User: The target is 4a-hydroxytetrahydrobiopterin dehydratase from Pseudomonadota, possibly just one domain of it, and the binder is a nanobody of 121 residues.

Target sequence: MADMPAGWEARGKPPTLFRRFAFGGYGETRAFLDALAALSEETGIHPQNINFGTTYANVTLEAADGVSLNEADTEFARRIDALAEGR

Starting nanobody: EVQLVESGGGLVQPGGSLTLSCAASGFTLSIYEMAWYRQAPGKKRELVAGIARNGTTYYADSVKGRFTISRDNAKNSVYLQMNSLRAEDTAVYYCAAFGIDWDKFHWGKYWGQGTLVTVSS

Here is the predicted structure of the unmutated complex.
């Protein structure tokens, strides 16, 4: 069973991970989302959904196997967290 | 209207080759990452190959060395060259686009309708 990454909430069936990121302004929000896009291009792993505005991003990740969250899912979540920490 | 339309699928013998095409209309491909996915009967859709906005490519291990993804931004199109085809490559192949439209504050993912590739004697 994968450890739940801090700040992320498991939701639904099949399970998803959800986290809201908040930023001081548009520039920081854009930098985060640009970095997330680059991470997706590097890994081939894409969020299920992103909902965002000028100061926030709500990121939803689906279980890669479509059944249960595993270590790859939580590792991707931690990489996203690192992108936000650098802002 | 935004659309991705795949073409080039068909019946081919093992060891053969096919080129799939994906034509985009209603938006400019150059600001999107593009990818090919496939879904065999009774299986979930799986990544085959992707190409980043800057041209960097990535491949599923099962197709490395046999398939090549490319994009032609002037033709607003993405291609998948499939060589040395095997029975396990039989699937419906889907073109996908991922990206952010900053003017609309929208993250989008778009899918085509699929094109069937059958590898059989």
């Amino acid at each position: 069973m994968a450890d739940m990454p801090a700040g992320w909430e498991a939701r639904g069936k099949p399970p998803t991970l959800f986290r809201r990121f908040a930023f001081g302004g548009y520039g920081e929000t854009r930098a985060f989302l640009d970095a997330l896009a680059a991470l997706s291009e590097e890994t081939g792993i894409h969020p299920q959904n992103i909902n965002f505005g000028t100061t926030y991003a709500n990121v939803t990740l689906e279980a890669a196997d479509g059944v249960s969250l595993n270590e790859a899912d939580t590792e991707f979540a931690r990489r996203i967290d690192a992108l936000a920490e650098g802002r | 209207e935004v659309q991705l339309v795949e073409s080039g699928g068909g019946l081919v013998q093992p060891g053969g080759s096919l080129t799939l095409s994906c034509a985009a209309s209603g938006f400019t491909l150059s600001i999107y990452e593009m990818a090919w996915y496939r879904q065999a009967p009774g299986k979930k859709r799986e990544l085959v190959a992707g190409i980043a906005r800057n041209g960097t490519t990535y491949y599923a291990d099962s197709v490395k060395g046999r398939f090549t993804i490319s994009r032609d931004n002037a033709k607003n199109s993405v291609y998948l060259q499939m060589n040395s085809l095997r029975a396990e490559d039989t699937a419906v192949y889907y073109c996908a686009a991922f990206g952010i439209d900053w003017d609309k504050f929208h993250w989008g993912k778009y899918w085509g309708q699929g094109t069937l590739v059958t590898v059989s004697s």

Where do the two meet?

Model: The site spans a helical stretch of the target, including Y26, R30, L33 and E41, a loop carrying H46 and P47, and a strand running from Q48 to F52. The nanobody reaches it mainly through its CDR2 and CDR3 loops. Residues are numbered sequentially along each chain, without an antibody numbering scheme. All structures and binding effects here are computed predictions, not experimental measurements.

User: With the starting nanobody as the baseline, what is the expected affinity change for R to Y at position 53?

Model: A large decrease. In CDR2, R53 forms a salt bridge with target E41 and also hydrogen bonds to it through its own backbone. The tyrosine variant cannot be placed reliably on the target. Tyrosine has no positive charge, so loss of the salt bridge is a likely cause.

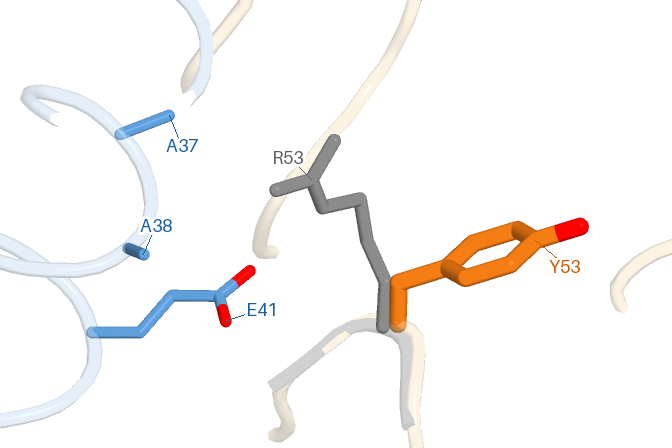
R to Y at position 53, with the old side chain in gray, the new one in orange and target A37, A38 and E41 in blue. These views use one predicted model apiece and draw its polar contacts as dashes; a bond that most other predictions lack is treated as absent in the text.

User: Is the variant with F to H at position 105 predicted to be a stronger binder?

Model: No, a far weaker one. F105, in CDR3, lies against target Y26, F52, G53 and T54. Histidine keeps a ring but is smaller and more polar, which probably suits this partly aromatic patch poorly. No dependable bound arrangement emerges.

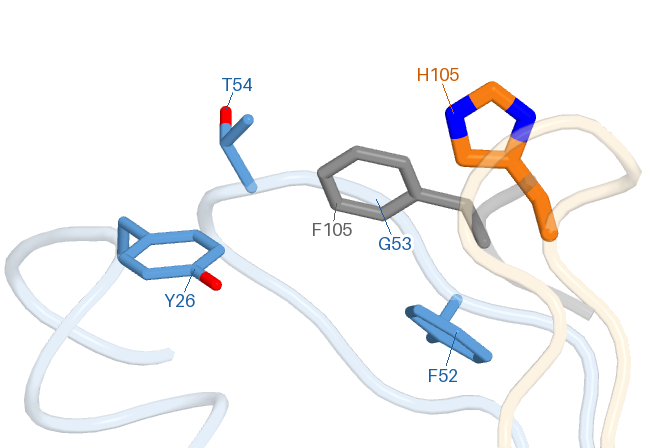
F to H at position 105, beside target Y26, F52, G53 and T54.

User: Tell me whether combining R to K at position 53, Y to N at position 58 and F to P at position 98 leaves binding better or worse than the baseline.

Model: Far worse, by prediction, with no settled complex. In the baseline, binder R53 pairs with target E41, binder Y58 rests on target E41 and G44, and binder F98 covers target H46. Lysine keeps the charge, but both aromatic rings disappear. The effects of the individual substitutions cannot be separated here.

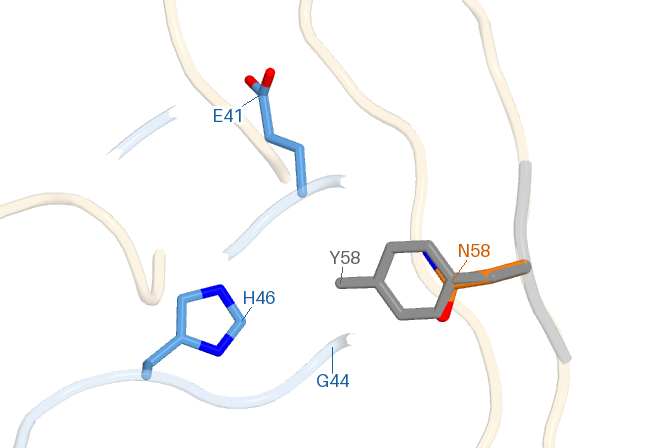
Y to N at position 58, laid onto the baseline's pose near target E41, G44 and H46.

User: Could R to V at position 53, F to D at position 98 and F to N at position 105 together give a tighter hold?

Model: No, the predicted hold is much looser, and the nanobody's placement is uncertain. Valine cannot form the salt bridge to target E41, while small polar groups replace the rings that meet target H46 and F52. Any of these could contribute.

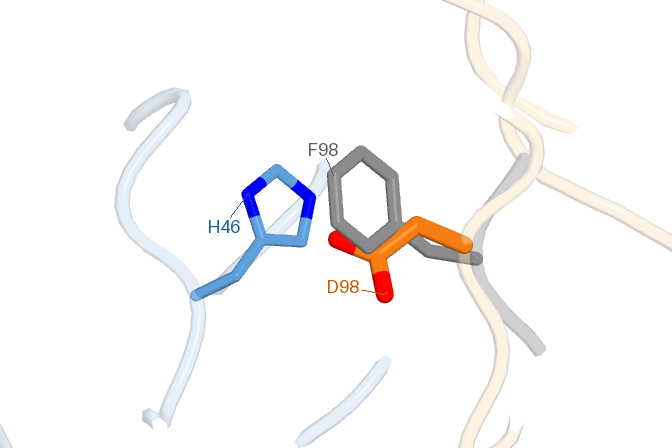
F to D at position 98, laid onto the baseline's pose beside target H46.

User: How is the thermodynamic favorability of binding affected by F to E at position 98, W to E at position 102 and H to Y at position 106?

Model: It is predicted to drop sharply, with no trustworthy bound structure. Binder W102 spreads across target Y26, R30, L33 and F52, whereas binder H106 only grazes target F52. Replacing the binder's F98 and W102 with glutamates removes broad nonpolar surfaces and brings negative charge toward a site that already has several acidic residues, which may explain the combined result.

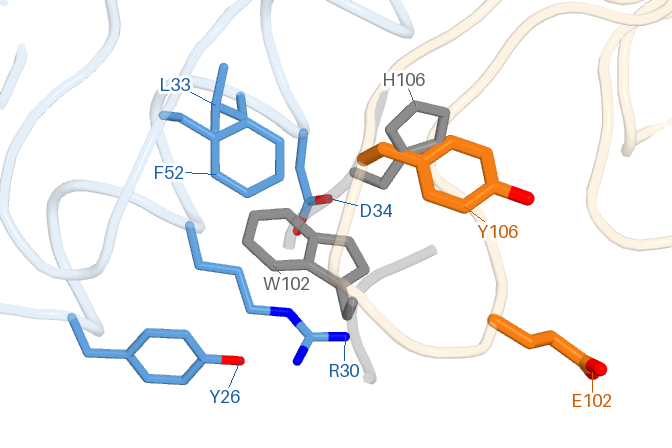
W to E at position 102 and H to Y at position 106, laid onto the baseline's pose near target Y26, R30, L33, D34 and F52.

User: Pick the word for binding with E to R at position 33, Y to W at position 58 and F to V at position 98: stronger or weaker?

Model: Weaker, by a wide predicted margin. E33, in CDR1, sits near the like charge of target E41, so arginine might seem attractive. But E33 also hydrogen bonds to target H46, the residue that binder F98 covers. The variant has no reliable placement, and no single substitution can be blamed.

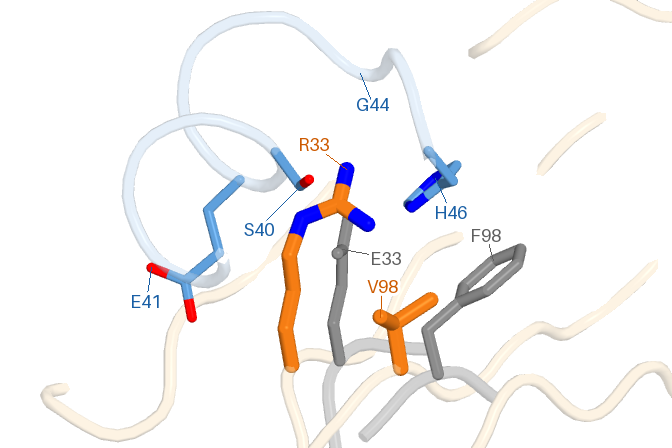
E to R at position 33 and F to V at position 98, with target S40, E41, G44 and H46.

User: What affinity change is expected for F to N at position 105 alone?

Model: A large decrease, leaving no well-defined complex. Asparagine is short and polar, and probably cannot replace the phenyl ring's contact with target Y26 and F52. This agrees with the histidine result.

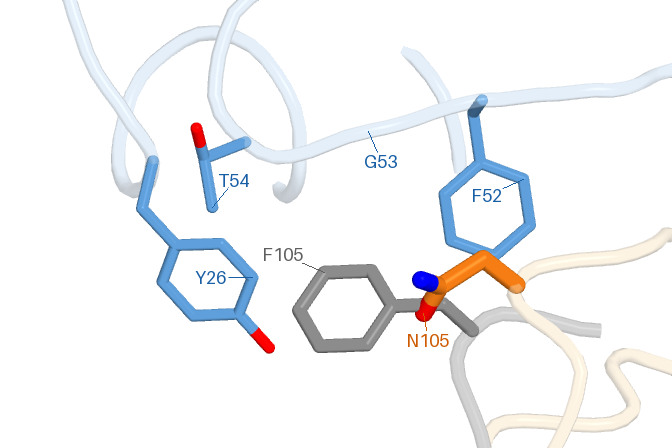
F to N at position 105, facing target Y26, F52, G53 and T54.

User: Does F to P at position 98, on its own, make a stronger binder?

Model: No, it is predicted to be much weaker, and its position on the target is unresolved. Proline removes the ring that lies against target H46 and also constrains the backbone at the base of CDR3. Either effect could matter.

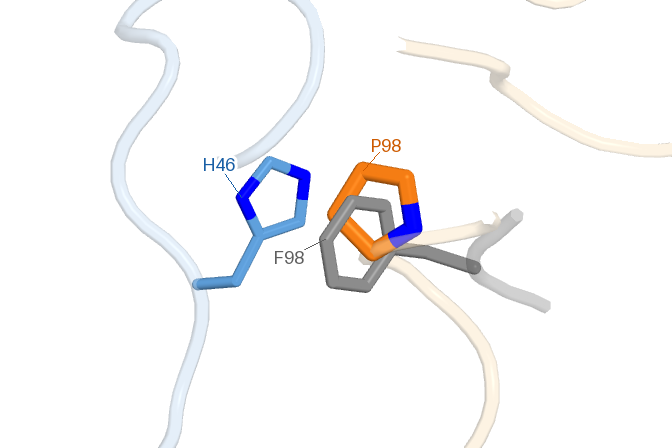
F to P at position 98, laid onto the baseline's pose next to target H46.

User: Tell me whether F to M at position 105 leaves binding better or worse than the baseline.

Model: Better, in the prediction. Methionine touches the same target residues as phenylalanine: Y26, F52, G53 and T54. The contacts alone therefore do not explain the gain, though a flexible nonpolar chain may fit this patch more closely than a rigid ring. This variant becomes the baseline.

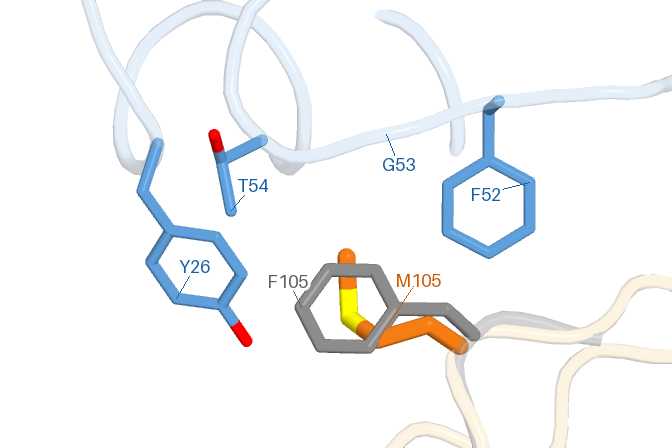
F to M at position 105, with target Y26, F52, G53 and T54.

User: Could Y to R at position 58 give a tighter hold on the target?

Model: Yes, a tighter hold is predicted. In the baseline carrying M105, binder Y58 has no consistent contact with the target. Arginine lies against target T43 and hydrogen bonds to the backbone of target E42 and T43. These residues end a helix, where exposed carbonyl oxygens plausibly suit a long, positively charged donor. Binder K109 also gains a hydrogen bond to the backbone of target P47. The baseline now carries R58 and M105.

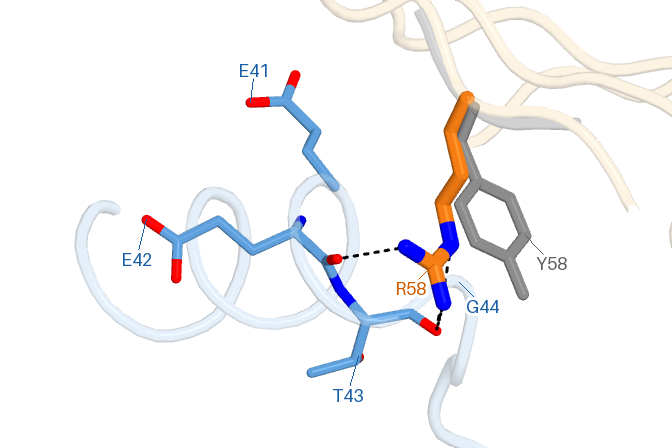
Y to R at position 58, near target E41, E42, T43 and G44.

User: How does W to Q at position 102 affect the favorability of binding?

Model: The computed favorability goes down steeply. Where tryptophan touches target Y26, R30, L33 and F52, glutamine keeps only R30. Binder W107 also loses contact with target F52, and binder K109 loses its hydrogen bond to the backbone of target Q48. The large indole ring seems to bridge helix and strand while steadying the rest of CDR3.

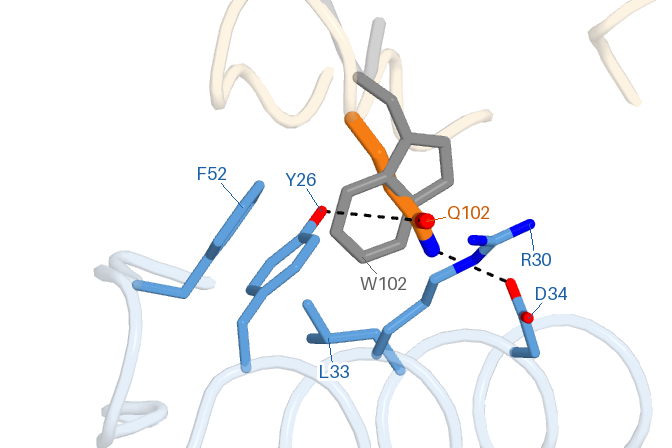
W to Q at position 102, among target Y26, R30, L33, D34 and F52.

User: Which word fits binding with M to H at position 105: stronger or weaker?

Model: Weaker, as modelled. Histidine touches target F52, and their backbones share a hydrogen bond, but methionine's contacts with target Y26, G53 and T54 are gone. Elsewhere, binder R53 gains contact with target E41, and binder W107 with target H46 and P47. Binder E33 moves away from target E41 and stops resting against H46, and binder R58 loses its hydrogen bond to target T43. The gains apparently do not make up for the losses.

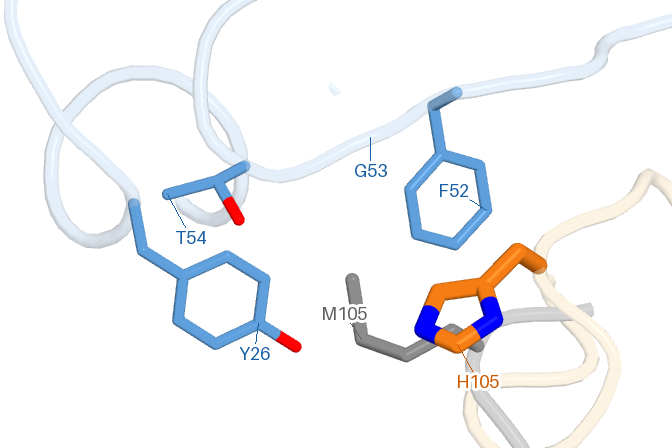
M to H at position 105, beside target Y26, F52, G53 and T54.

User: What is the expected affinity change for L to F at position 29, N to G at position 54 and W to R at position 107?

Model: An increase. Binder W107 lies along target P47, Q48, N49, I50 and F52. Arginine keeps the contact with I50 and hydrogen bonds to the backbone of P47, while binder K109 loses its own bond there. Binder positions 29, in CDR1, and 54, in CDR2, make no lasting target contact before or after, though they could influence loop shape. The contacts do not clearly explain the gain, and the credit belongs to the group. All three substitutions enter the baseline.

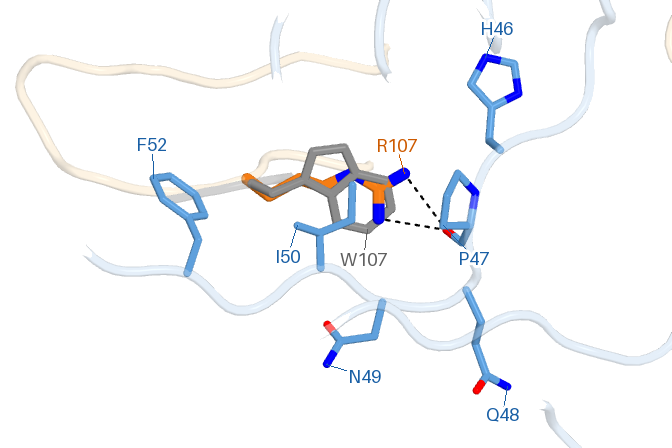
W to R at position 107, along target H46, P47, Q48, N49, I50 and F52.

User: Is the variant with I to F at position 100 a stronger binder?

Model: No, it is predicted to be far weaker. I100, in CDR3, sits against target L33 and F52. Phenylalanine keeps both and also reaches target A37 and I50, yet binder E33 no longer rests against target H46. The larger ring may crowd this space and shift the surrounding interface, so touching more residues need not mean a better fit.

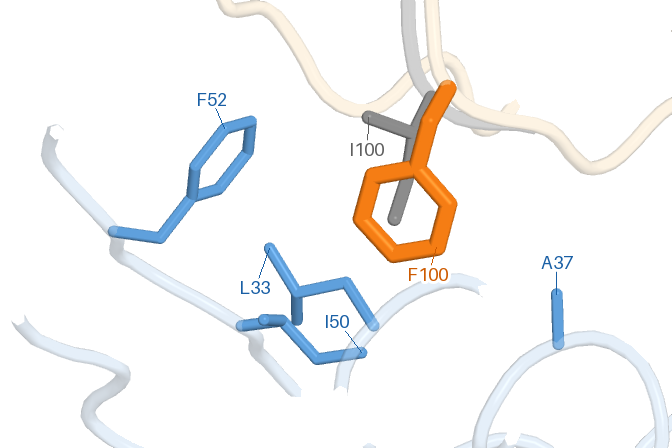
I to F at position 100, with target L33, A37, I50 and F52.

User: Tell me whether W to R at position 102 leaves binding better or worse.

Model: Much worse, according to the prediction, with no convincing bound arrangement. Arginine is long, but its charged tip is probably a poor substitute for an indole against target Y26, L33 and F52. It may also be repelled by target R30.

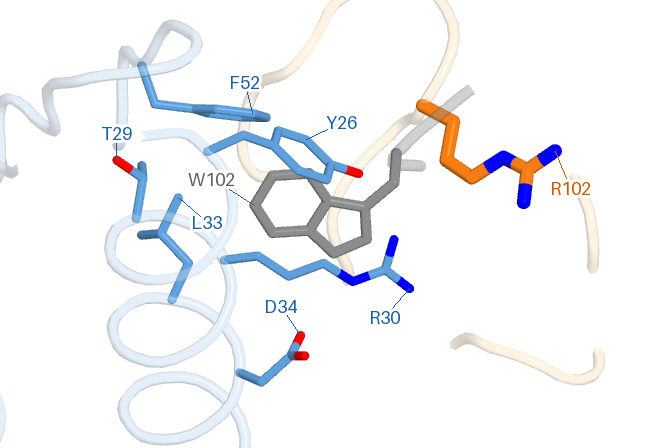
W to R at position 102, laid onto the baseline's pose near target Y26, R30, L33 and F52.

User: Could E to A at position 33 tighten the nanobody's hold?

Model: No, the expected hold is far looser, and the complex is poorly defined. Alanine removes the negative charge near target E41, but it also removes the group that hydrogen bonds to target H46. That bond, with glutamate's close fit against both residues, seems to outweigh any repulsion.

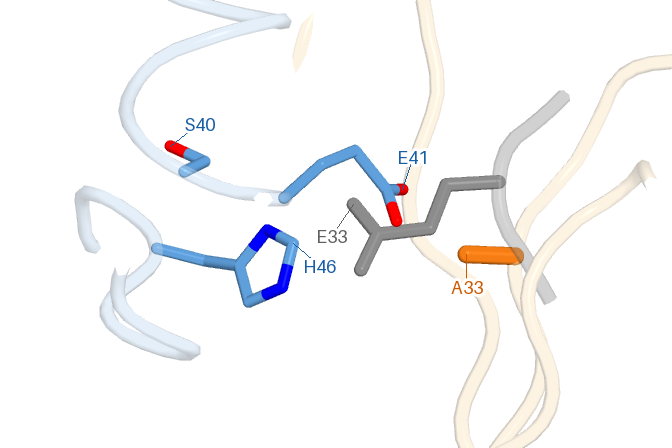
E to A at position 33, near target S40, E41 and H46.

User: What happens to the favorability of binding with W to Y at position 102?

Model: It is predicted to go down. Tyrosine stays against target R30 and L33 and hydrogen bonds to the backbone of target R30 and D34, but loses target Y26 and F52. Binder R107 gains a hydrogen bond to the backbone of target Q48, while binder R58 stops resting on target E42. The decline is milder than with glutamine or arginine, suggesting that a smaller aromatic ring does part of tryptophan's job.

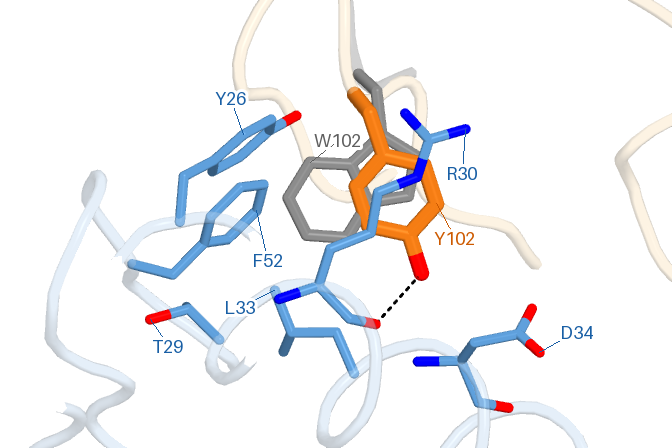
W to Y at position 102, among target Y26, R30, L33, D34 and F52.

User: Take M to I at position 105, R to K at position 107 and K to R at position 109. Is binding stronger or weaker?

Model: Much weaker in the prediction, which finds no reliable placement. In the baseline, binder M105 covers the patch around target Y26 and F52, while binder R107 and K109 hydrogen bond to the backbone of target P47 and Q48, respectively. Each substitution preserves chemical class but changes branching, reach or donor geometry. Shape probably matters here, though the individual effects are unknown.

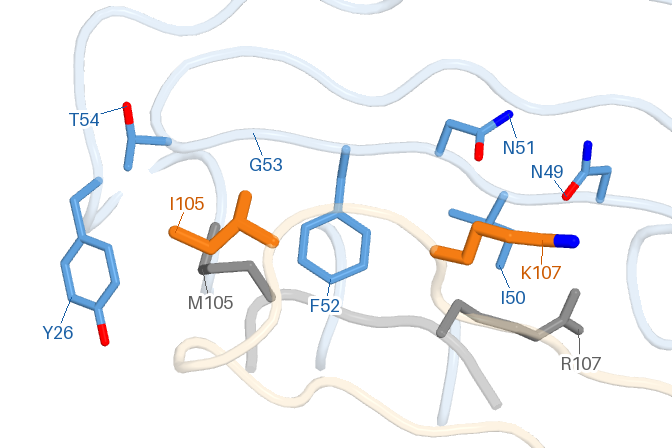
M to I at position 105 and R to K at position 107, with target Y26 and N49 through T54.

User: Which design ranks best overall?

Model: The one carrying L to F at position 29, N to G at position 54, Y to R at position 58, F to M at position 105 and W to R at position 107. It is predicted to bind far better than the starting nanobody, and its interface is modelled with confidence.

Its sequence: EVQLVESGGGLVQPGGSLTLSCAASGFTFSIYEMAWYRQAPGKKRELVAGIARGGTTRYADSVKGRFTISRDNAKNSVYLQMNSLRAEDTAVYYCAAFGIDWDKMHRGKYWGQGTLVTVSS

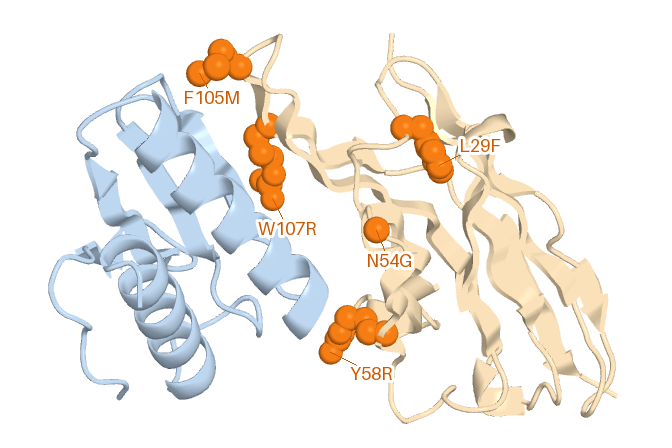
The whole final complex, with the target in pale blue, the binder in pale orange and the side chains that differ from the start as orange spheres.

User: What does this target want from a binder?

Model: The predictions favor a closely fitted nonpolar center around target Y26, L33 and F52. On the binder, that means isoleucine rather than a bulkier ring at 100, tryptophan at 102 and methionine at 105, with phenylalanine at 98 covering target H46 nearby.

Around that center, they favor specific polar contacts. Binder E33 hydrogen bonds to target H46, and binder R53 pairs with target E41. Long, positively charged side chains reach the target's backbone: binder R58 at target E42 and T43, binder R107 at target P47, and binder K109 at target Q48. The gain with R107 is seen only alongside binder F29 and G54.

The predictions argue against polar replacements at binder positions 102 and 105, proline at 98, tyrosine at 53, and trimming away E33 just because a like charge lies close by. Extra contacts and chemically similar substitutions are no guarantee of better predicted binding.